Designing an antibody against a Planctomycetota AMP-dependent synthetase/ligase domain-containing protein

Target sequence: MPSDLEQVRTIKSQTLAIIAELTANPKPTYYIDGQTVSWNDYLTNLQATVDWCERKLAGEEPFEIHSQGMT

Starting antibody Fv, numbered sequentially along each chain: VH: QVQLQQSGPEVVKPGASVKMSCKASGYNFGSSNMHWVRQKPGQGLDWIGYIFIPLAYPDYDEKFKGKATLTSDTSTSTAYMELSSLRSEDTAVYYCARELDYSLGGMALAYWGQGTLVTVSS VL: DIVMTQSPDSLAVSLGERVTMNCKSSQSLLYKVYNKNALAWYQQKPGQSPKLLIYWASTRASGVPDRFSGSGSGTDFTLTISSVQAEDVAVYYCQQLLRSYTFGGGTKLEIK

Computed backbone of the complex, before any changes:
């Protein structure tokens, strides 16, 4: 099972890929989870998700590379 | 304009649970963290946790793990906190608070609800 | 956990006086991604919800009067009110938002 930090890194990578598509091929609206959202709102949500990922990684990374496996 | 409307006061007995709500309007509910903060009578502010709404991902202060449960419902723009196994020392005002938008850099509680008073008495 | 210590616990001043109050963290609050300190200041008037005054240590929130300013870095932070008004009677809290999101104990401001 991937660790929580590994899952956060995956979410960040996937979210950045969506942002790249959104900026390259903008549409006025998108259909997400049964709701219509504006391009601006969708981009804002994706940027918030990347920011959240960065905050989680920064706050929980002091031993990421050299984890002792201490529990 | 951003508004956070919390549910009304609760009076409960020890051992009970309570679920309170925080209804948001005037912003993109799905774009930020929703925090919860406790203030016991005559005391300071005490951070409980947040839920990251886009992923429905809660994060708690250690002392509230198992005590508080944070959820949300994007269809109604409402965040919830459930407190379990209430004791008299849980008597407090409970606030919901929204972080600043990502576009402003985040990392501050910019908008606050009016608070929900929970009174635990025998 | 990052411990936040505010001083003084309370103070009383005359209208128009300059006021400073301090907030000290047990660890640096530098958020390296933005190279800014993750520190906010709040005002809570009697019977009201808290109100954001300052974020990122020194950025004034929208609608906050110019007399409020924040300064400091690392572990030592200051909130300054350049000329105290009657409506500034409140408890002031600092909060770190780097991790665990801890509040300070508050500084109560009163007018003589």
């Amino acid at each position: 099972m991937p660790s929580d930090l590994e899952q956060v890194r995956t979410i960040k990578s996937q979210t950045l890929a969506i942002i790249a598509e959104l900026t390259a091929n903008p549409k006025p609206t998108y259909y997400i989870d049964g709701q219509t959202v504006s391009w601006n709102d969708y981009l804002t949500n994706l940027q918030a998700t990347v920011d959240w990922c960065e905050r989680k990684l920064a706050g929980e990374e002091p031993f990421e590379i050299h984890s002792q496996g201490m529990t | 304009q951003v508004q956070l409307q919390q549910s009304g006061p609760e009076v409960v007995k020890p051992g009970a649970s309570v679920k309170m709500s925080c209804k948001a309007s005037g912003y993109n509910f799905g774009s930020s963290n929703m925090h919860w903060v406790r203030q016991k009578p005559g005391q300071g502010l005490d951070w409980i946790g947040y839920i990251f709404i886009p992923l429905a991902y809660p994060d708690y202060d250690e002392k509230f793990k198992g005590k508080a449960t944070l959820t949300s419902d994007t269809s109604t723009s409402t965040a919830y906190m459930e407190l379990s196994s209430l004791r008299s020392e849980d008597t407090a005002v409970y606030y919901c608070a929204r972080e600043l938008d990502y576009s402003l850099g985040g990392m501050a509680l910019a908008y606050w609800g009016q608070g929900t008073l929970v009174t635990v008495s025998s | 956990d990052i411990v936040m210590t505010q001083s003084p616990d309370s103070l009383a001043v005359s209208l128009g006086e300059r006021v400073t109050m301090n907030c000290k963290s047990s660890q640096s609050l530098l958020y390296k991604v933005y190279n800014k300190n993750a520190l906010a200041w709040y005002q809570q008037k009697p019977g009201q919800s808290p109100k954001l005054l300052i974020y990122w240590a020194s950025t004034r929130a929208s609608g906050v009067p110019d007399r409020f300013s924040g300064s400091g870095s690392g572990t030592d932070f200051t909130l300054t009110i350049s000329s105290v008004q009657a409506e500034d009677v409140a408890v002031y809290y600092c909060q770190q938002l780097l991790r665990s999101y801890t509040f300070g104990g508050g500084t109560k401001l009163e007018i003589k």

All structures here are models, and their effects on binding are computed, not measured.

1. The model suggests that heavy-chain G30→T with M107→R leaves affinity far lower than in the starting design. G30 originally grazes the target's N45, while M107 rests against its R55. The mutant cannot be placed reliably. An arginine beside R55 may be repelled, though either substitution could be responsible, and neither is kept.

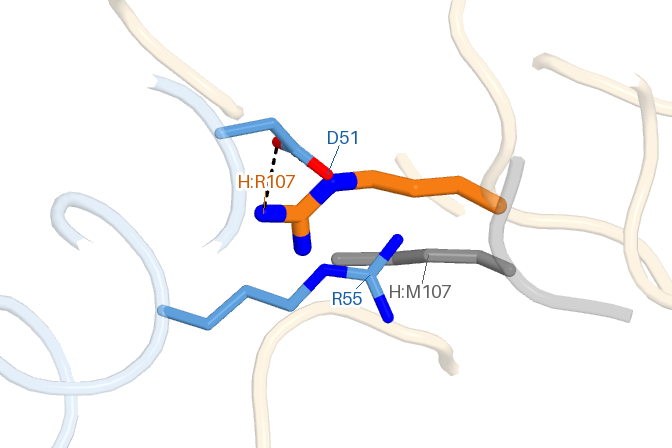
Heavy-chain M107→R near the target's D51 and R55, with the old side chain gray, the new one orange and target residues blue. Here and below, any dashes link polar atoms that lie close in one sampled model; some don't hold up in repeat predictions, and the text doesn't count them.

2. When heavy-chain S31→T and light-chain Y101→E are modeled, the complex is essentially unaffected. Threonine brushes the target's T44, N45 and A48 just as serine does. Glutamate gives up the tyrosine's hydrogen bond to the target's R55 and, despite its complementary charge, forms no salt bridge. Heavy-chain N28 also loses its hydrogen bond to N45, so both bonds seem dispensable here. The starting design stays.

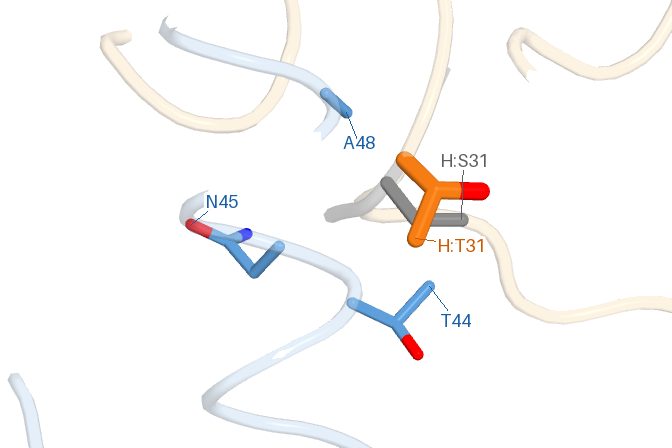
Heavy-chain S31→T beside the target's T44, N45 and A48.

3. With heavy-chain N33→A and M107→W applied, binding is presumably maintained. Alanine loses asparagine's faint contact with the target's W52 and R55. Tryptophan still covers R55 and adds a hydrogen bond to the target's D51, while heavy-chain L55 gains contact with T49. These additions bring no net benefit, and the pair is set aside.

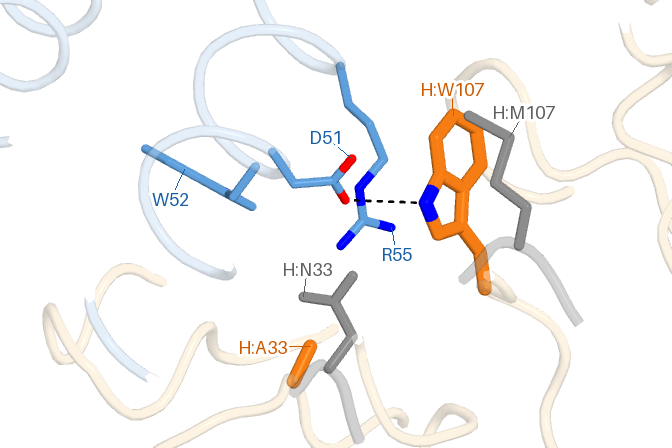
Heavy-chain M107→W and N33→A with the target's D51, W52 and R55.

4. The mutant with light-chain Y31→T and Y101→R shows sharply reduced predicted binding and is discarded. Both tyrosines engage the target's R55, Y31 by lying against it and Y101 through a hydrogen bond. No dependable binding geometry emerges without them. Threonine may be too short to replace a ring that shelters the arginine, but the pair cannot be separated here.

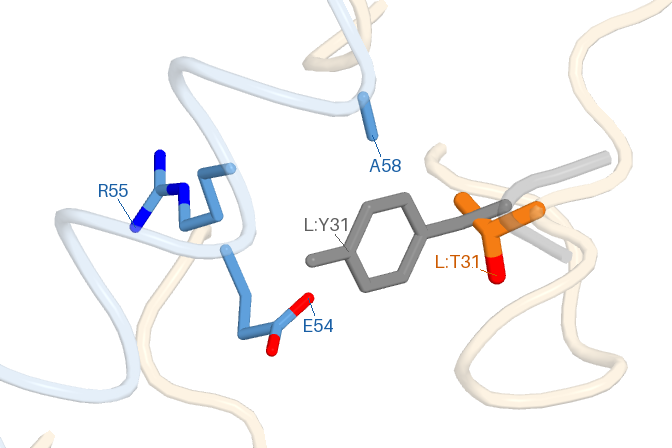
Light-chain Y31→T, laid onto the earlier design's pose, near the target's E54, R55 and A58.

5. Next come heavy-chain G30→K and F52→L, and binding drops steeply, per the model. The F52 ring normally sits against the target's A48, T49 and W52, while G30 only skims N45. The mutant's placement is too uncertain to show new contacts. Branched leucine might fit that surface poorly, or lysine might disturb its loop. Neither is retained.

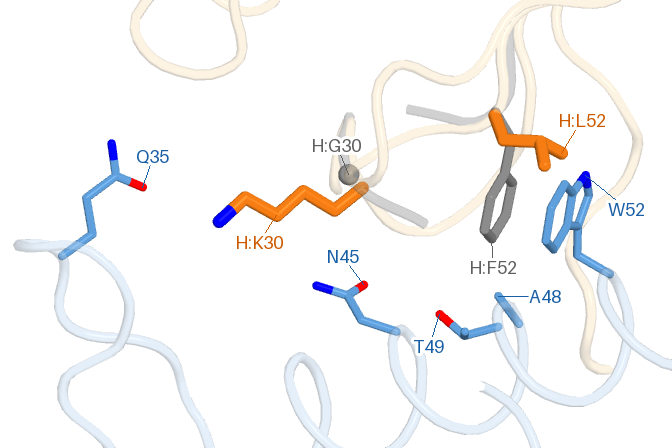
Heavy-chain F52→L and G30→K, laid onto the earlier design's pose, with the target's Q35, N45, A48, T49 and W52.

6. With heavy-chain Y57→R and light-chain Y34→F, the mutant is predicted to bind about as well as the best design so far. However, it docks differently. Heavy-chain position 57 leaves the target's W52 to hydrogen-bond with the backbone of T23 and A24 and lean on P26. Light-chain position 34, without its hydroxyl or its bond to D51, grazes the target's Y30, Y31 and I32. This says little about the original site, and the starting design stands.

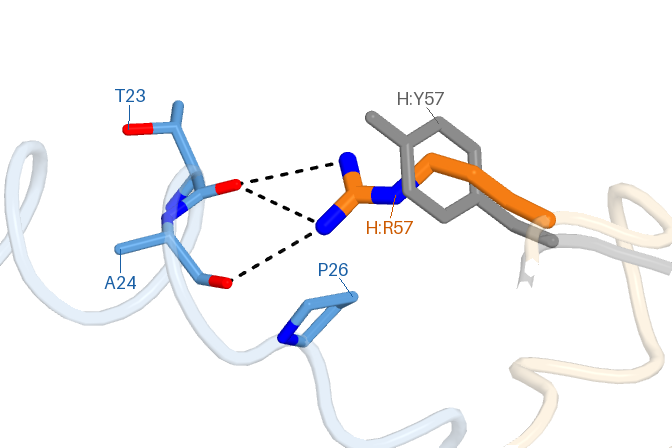
Heavy-chain Y57→R with the target's T23, A24 and P26, the old binder laid onto the new pose.

7. The model suggests that heavy-chain F52→W with Y102→F lowers affinity. Tryptophan meets the same target residues as F52, namely A48, T49 and W52. At position 102, the ring keeps the target's A48 and D51 but trades Q47 for R55. The larger indole may fit less comfortably, or the tyrosine hydroxyl may suit this polar patch. Both substitutions are dropped.

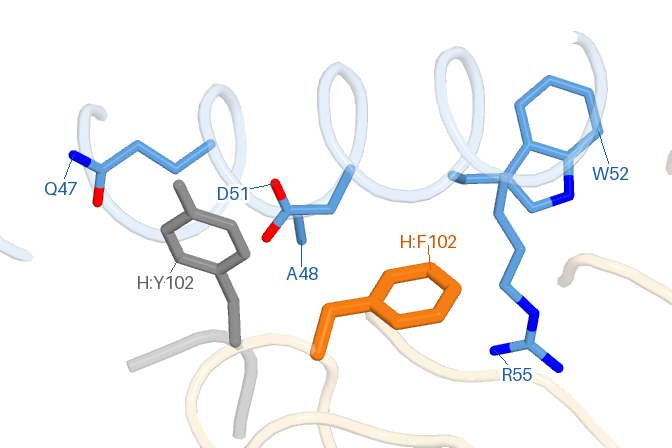
Heavy-chain Y102→F among the target's Q47, A48, D51, W52 and R55.

8. Modeling heavy-chain G30→L with S31→G leaves the complex about as stable as before. Position 30 still only brushes the target's N45, and position 31 stays loosely near N45 and A48 while losing T44. Glycine is apparently not essential at position 30, but leucine finds no useful surface there. Nothing is carried forward.

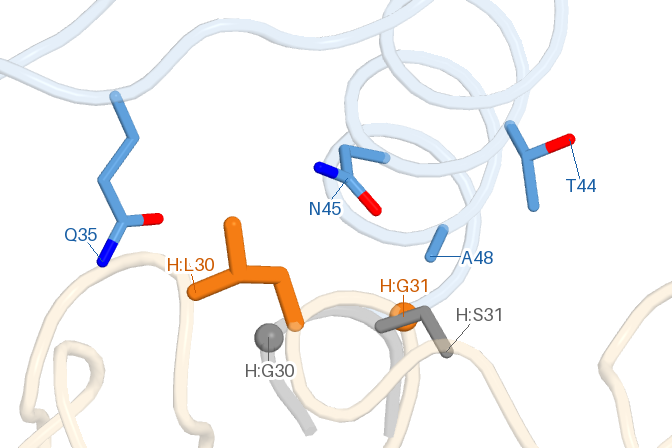
Heavy-chain S31→G and G30→L near the target's Q35, T44, N45 and A48.

9. With light-chain Y31→H and L97→R applied, binding is presumably much reduced. Y31 lies against the target's R55 and L97 at its fringe, and the model cannot settle on a position for the mutant. This second setback involving Y31 hints that its ring matters, although another positive charge near R55 could also be to blame. The pair is rejected.

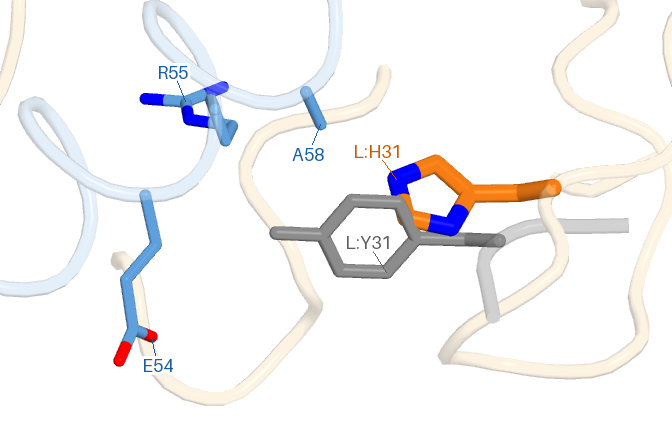
Light-chain Y31→H near the target's E54, R55 and A58.

10. The mutant with heavy-chain L104→E and light-chain Y34→K shows improved predicted binding. Position 104 has no lasting target contact before or after. Lysine replaces the tyrosine's hydrogen bond to the target's D51 with only a glancing contact, and heavy-chain Y102 loses A48. The contacts do not explain the gain, though lysine may feel a longer-range attraction to D51. Both substitutions are kept, making this the best design so far.

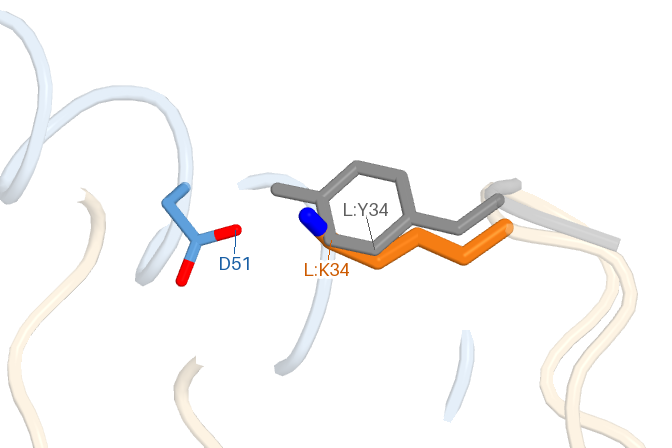
Light-chain Y34→K near the target's D51.

11. On this new background, heavy-chain N28→L and L55→F make binding fall, per the model. Leucine at 28 cannot hydrogen-bond to the target's N45 and instead rests on charged D41, a poor chemical match. Phenylalanine keeps the target's I11 and W52 and also touches T49, while light-chain R99 loses the target's G59. Extra hydrophobic bulk does not pay in this combination, which is left behind.

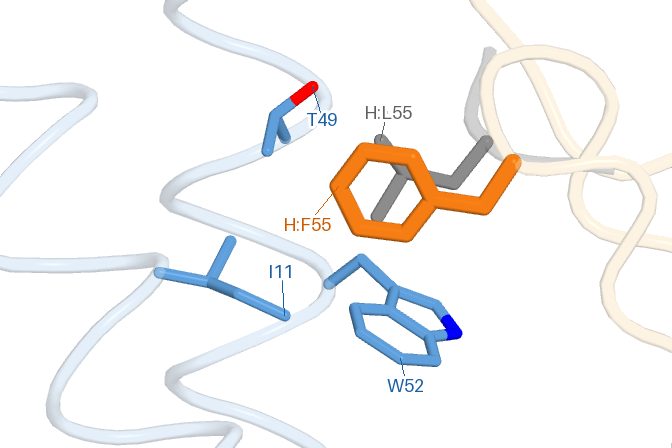
Heavy-chain L55→F against the target's I11, T49 and W52.

12. With heavy-chain F52→M and light-chain V33→P, the mutant is expected to match the best design so far. Methionine holds the target's T49 and W52 but not A48. Proline settles against the target's A58, whereas valine only grazes E54. Elsewhere, heavy-chain N28 gains D41 and Y102 loses Q47. A flexible hydrophobic side chain can apparently stand in for the ring, at least alongside proline, but neither is adopted.

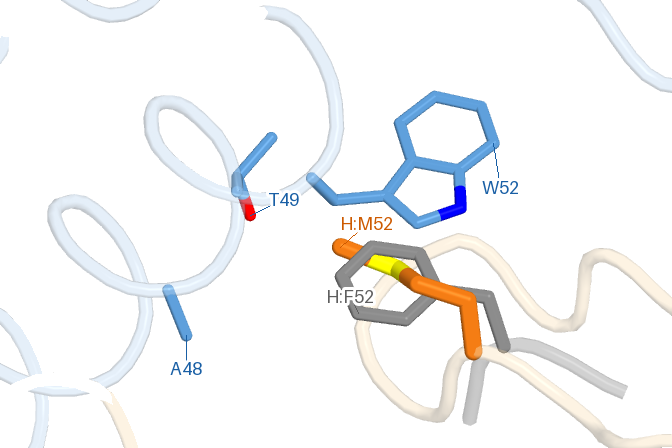
Heavy-chain F52→M beside the target's A48, T49 and W52.

13. The model suggests that heavy-chain P54→Q with S103→K raises affinity. Proline merely skims the target's T49, and serine has no steady contact. Now glutamine lies along the target's N45 and lysine along T44, each forming a hydrogen bond, although light-chain R99 loses G59. Longer polar side chains plausibly reach a part of the helix that the short ones miss. The credit cannot be divided, and both pass into the new best design so far.

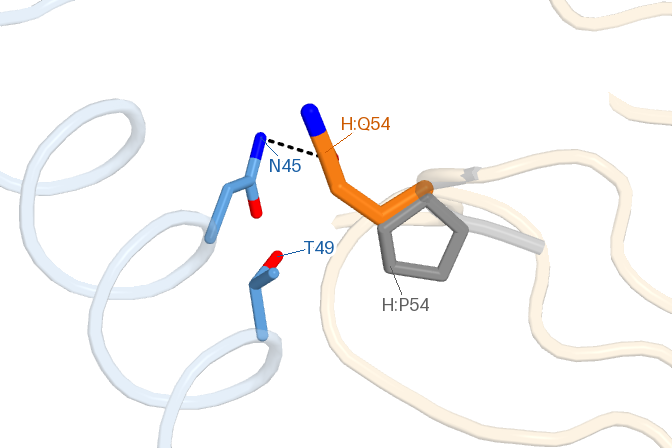
Heavy-chain P54→Q with the target's N45 and T49.

14. When light-chain L97→Y and Y101→M are modeled, the complex is strongly destabilized. The leucine's light touch and the tyrosine's hydrogen bond to the target's R55 both vanish, and neither replacement engages the target. Heavy-chain M107 also loses R55, L55 loses T49, and K103 loses its bond to T44, though Y102 regains A48. The disturbance seems to spread across the interface, and the mutant is discarded.

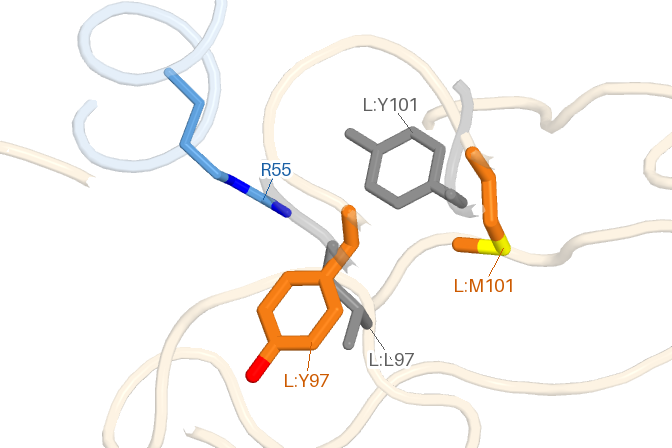
Light-chain Y101→M and L97→Y near the target's R55.

15. With heavy-chain Y57→H and light-chain Y101→R applied, binding is presumably maintained. Histidine preserves ring contact with the target's W52. Arginine replaces the hydrogen bond to the target's R55 with a nearby like charge, yet no net penalty appears. This shifts suspicion for mutant 4 toward light-chain Y31→T, although the backgrounds differ. Mutant 13 remains the best design so far.

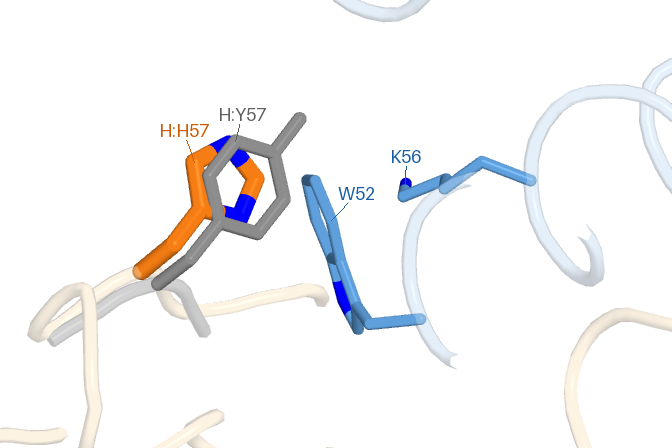
Heavy-chain Y57→H near the target's W52 and K56.

16. The mutant with heavy-chain G30→T and M107→W shows reduced predicted binding and is not kept. Threonine turns a faint contact with the target's N45 into a hydrogen bond, and tryptophan bonds to D51 while still covering R55. Light-chain Y101 gains close contact with R55, and L97 a backbone hydrogen bond to it. However, heavy-chain Q54 loses its bond to N45 and L55 loses T49. Since tryptophan is tolerated in mutant 3, threonine competing with Q54 is one possible explanation.

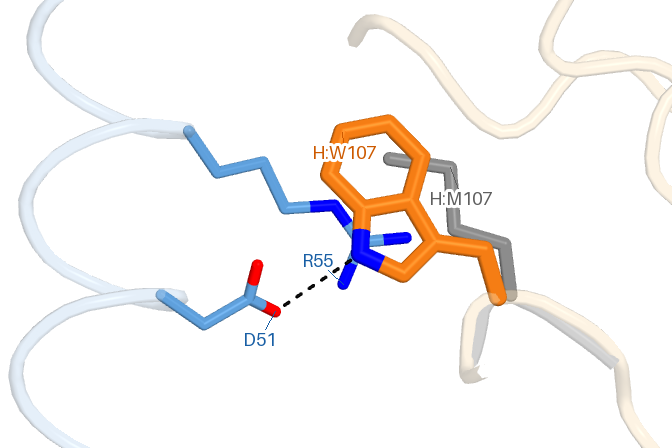
Heavy-chain M107→W with the target's D51 and R55.

17. Heavy-chain S31→K and light-chain L97→D follow, and modeled binding drops sharply. Lysine presses against the target's T44, where serine only brushes the helix. Aspartate loses leucine's slight contact with R55 instead of forming a salt bridge. Heavy-chain F52 loses A48, L55 loses T49, and Q54 loses its bond to N45. Lysine may crowd the helix, or leucine may support the light-chain loop. Neither substitution is kept.

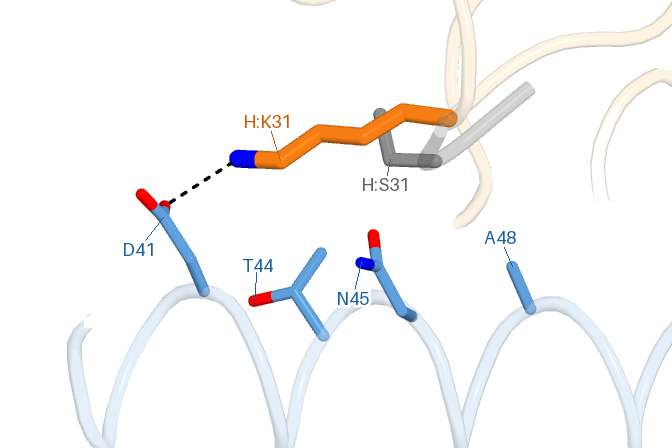
Heavy-chain S31→K near the target's D41, T44, N45 and A48.

18. With heavy-chain E99→P and light-chain Y101→F, the mutant is a worse predicted binder than the best design so far. The target's R55 loses its salt bridge with E99 and its hydrogen bond with Y101, and neither new residue holds contact. Heavy-chain K103 loses its bond to T44, while Y102 regains A48. Because other mutants tolerate losing the Y101 bond, the missing glutamate or the proline's backbone constraint is the likelier cause. The pair is dropped.

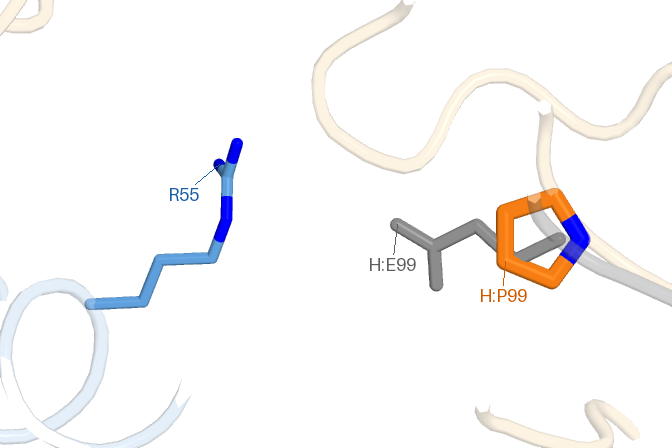
Heavy-chain E99→P near the target's R55.

The overall best is mutant 13, carrying heavy-chain P54→Q, S103→K and L104→E with light-chain Y34→K. It is predicted to bind far better than the starting design, with moderate confidence in the modeled interface.

Final sequence: VH: QVQLQQSGPEVVKPGASVKMSCKASGYNFGSSNMHWVRQKPGQGLDWIGYIFIQLAYPDYDEKFKGKATLTSDTSTSTAYMELSSLRSEDTAVYYCARELDYKEGGMALAYWGQGTLVTVSS VL: DIVMTQSPDSLAVSLGERVTMNCKSSQSLLYKVKNKNALAWYQQKPGQSPKLLIYWASTRASGVPDRFSGSGSGTDFTLTISSVQAEDVAVYYCQQLLRSYTFGGGTKLEIK

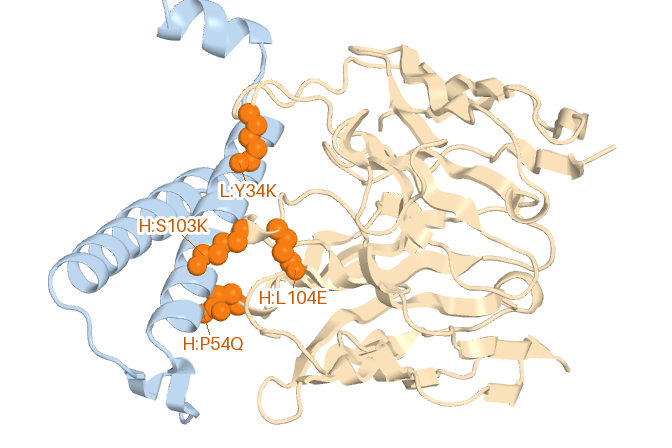
The whole final complex, with the target pale blue, the binder pale orange and side chains that differ from the start as orange spheres.

The predictions favor a binder that covers the target's helical face from T44 to K56. Around the target's W52, they favor aromatic and hydrophobic side chains at heavy-chain Y50, F52, L55 and Y57, with Y50 also hydrogen-bonding to W52. Methionine at 52 and histidine at 57 appear tolerable, while pairs that enlarge 52 or 55 fare worse.

The target's R55 is best served by an acidic partner, heavy-chain E99, with cover from heavy-chain M107 and light-chain Y31. Light-chain Y101 adds a hydrogen bond that seems more negotiable. Heavy-chain D59 pairs with the target's K56, and Y102 lies against Q47 and D51, though D59 is never varied.

Toward the target's T44 and N45, the predictions favor polar side chains that can reach the helix, as heavy-chain N28, Q54 and K103 do. They also favor the pairing of light-chain K34 with heavy-chain E104, for reasons the contacts leave open.

They argue against replacing light-chain Y31 or L97, removing heavy-chain E99, and adding contacts that displace existing ones. Because substitutions always come in pairs, these single-position preferences remain inferences.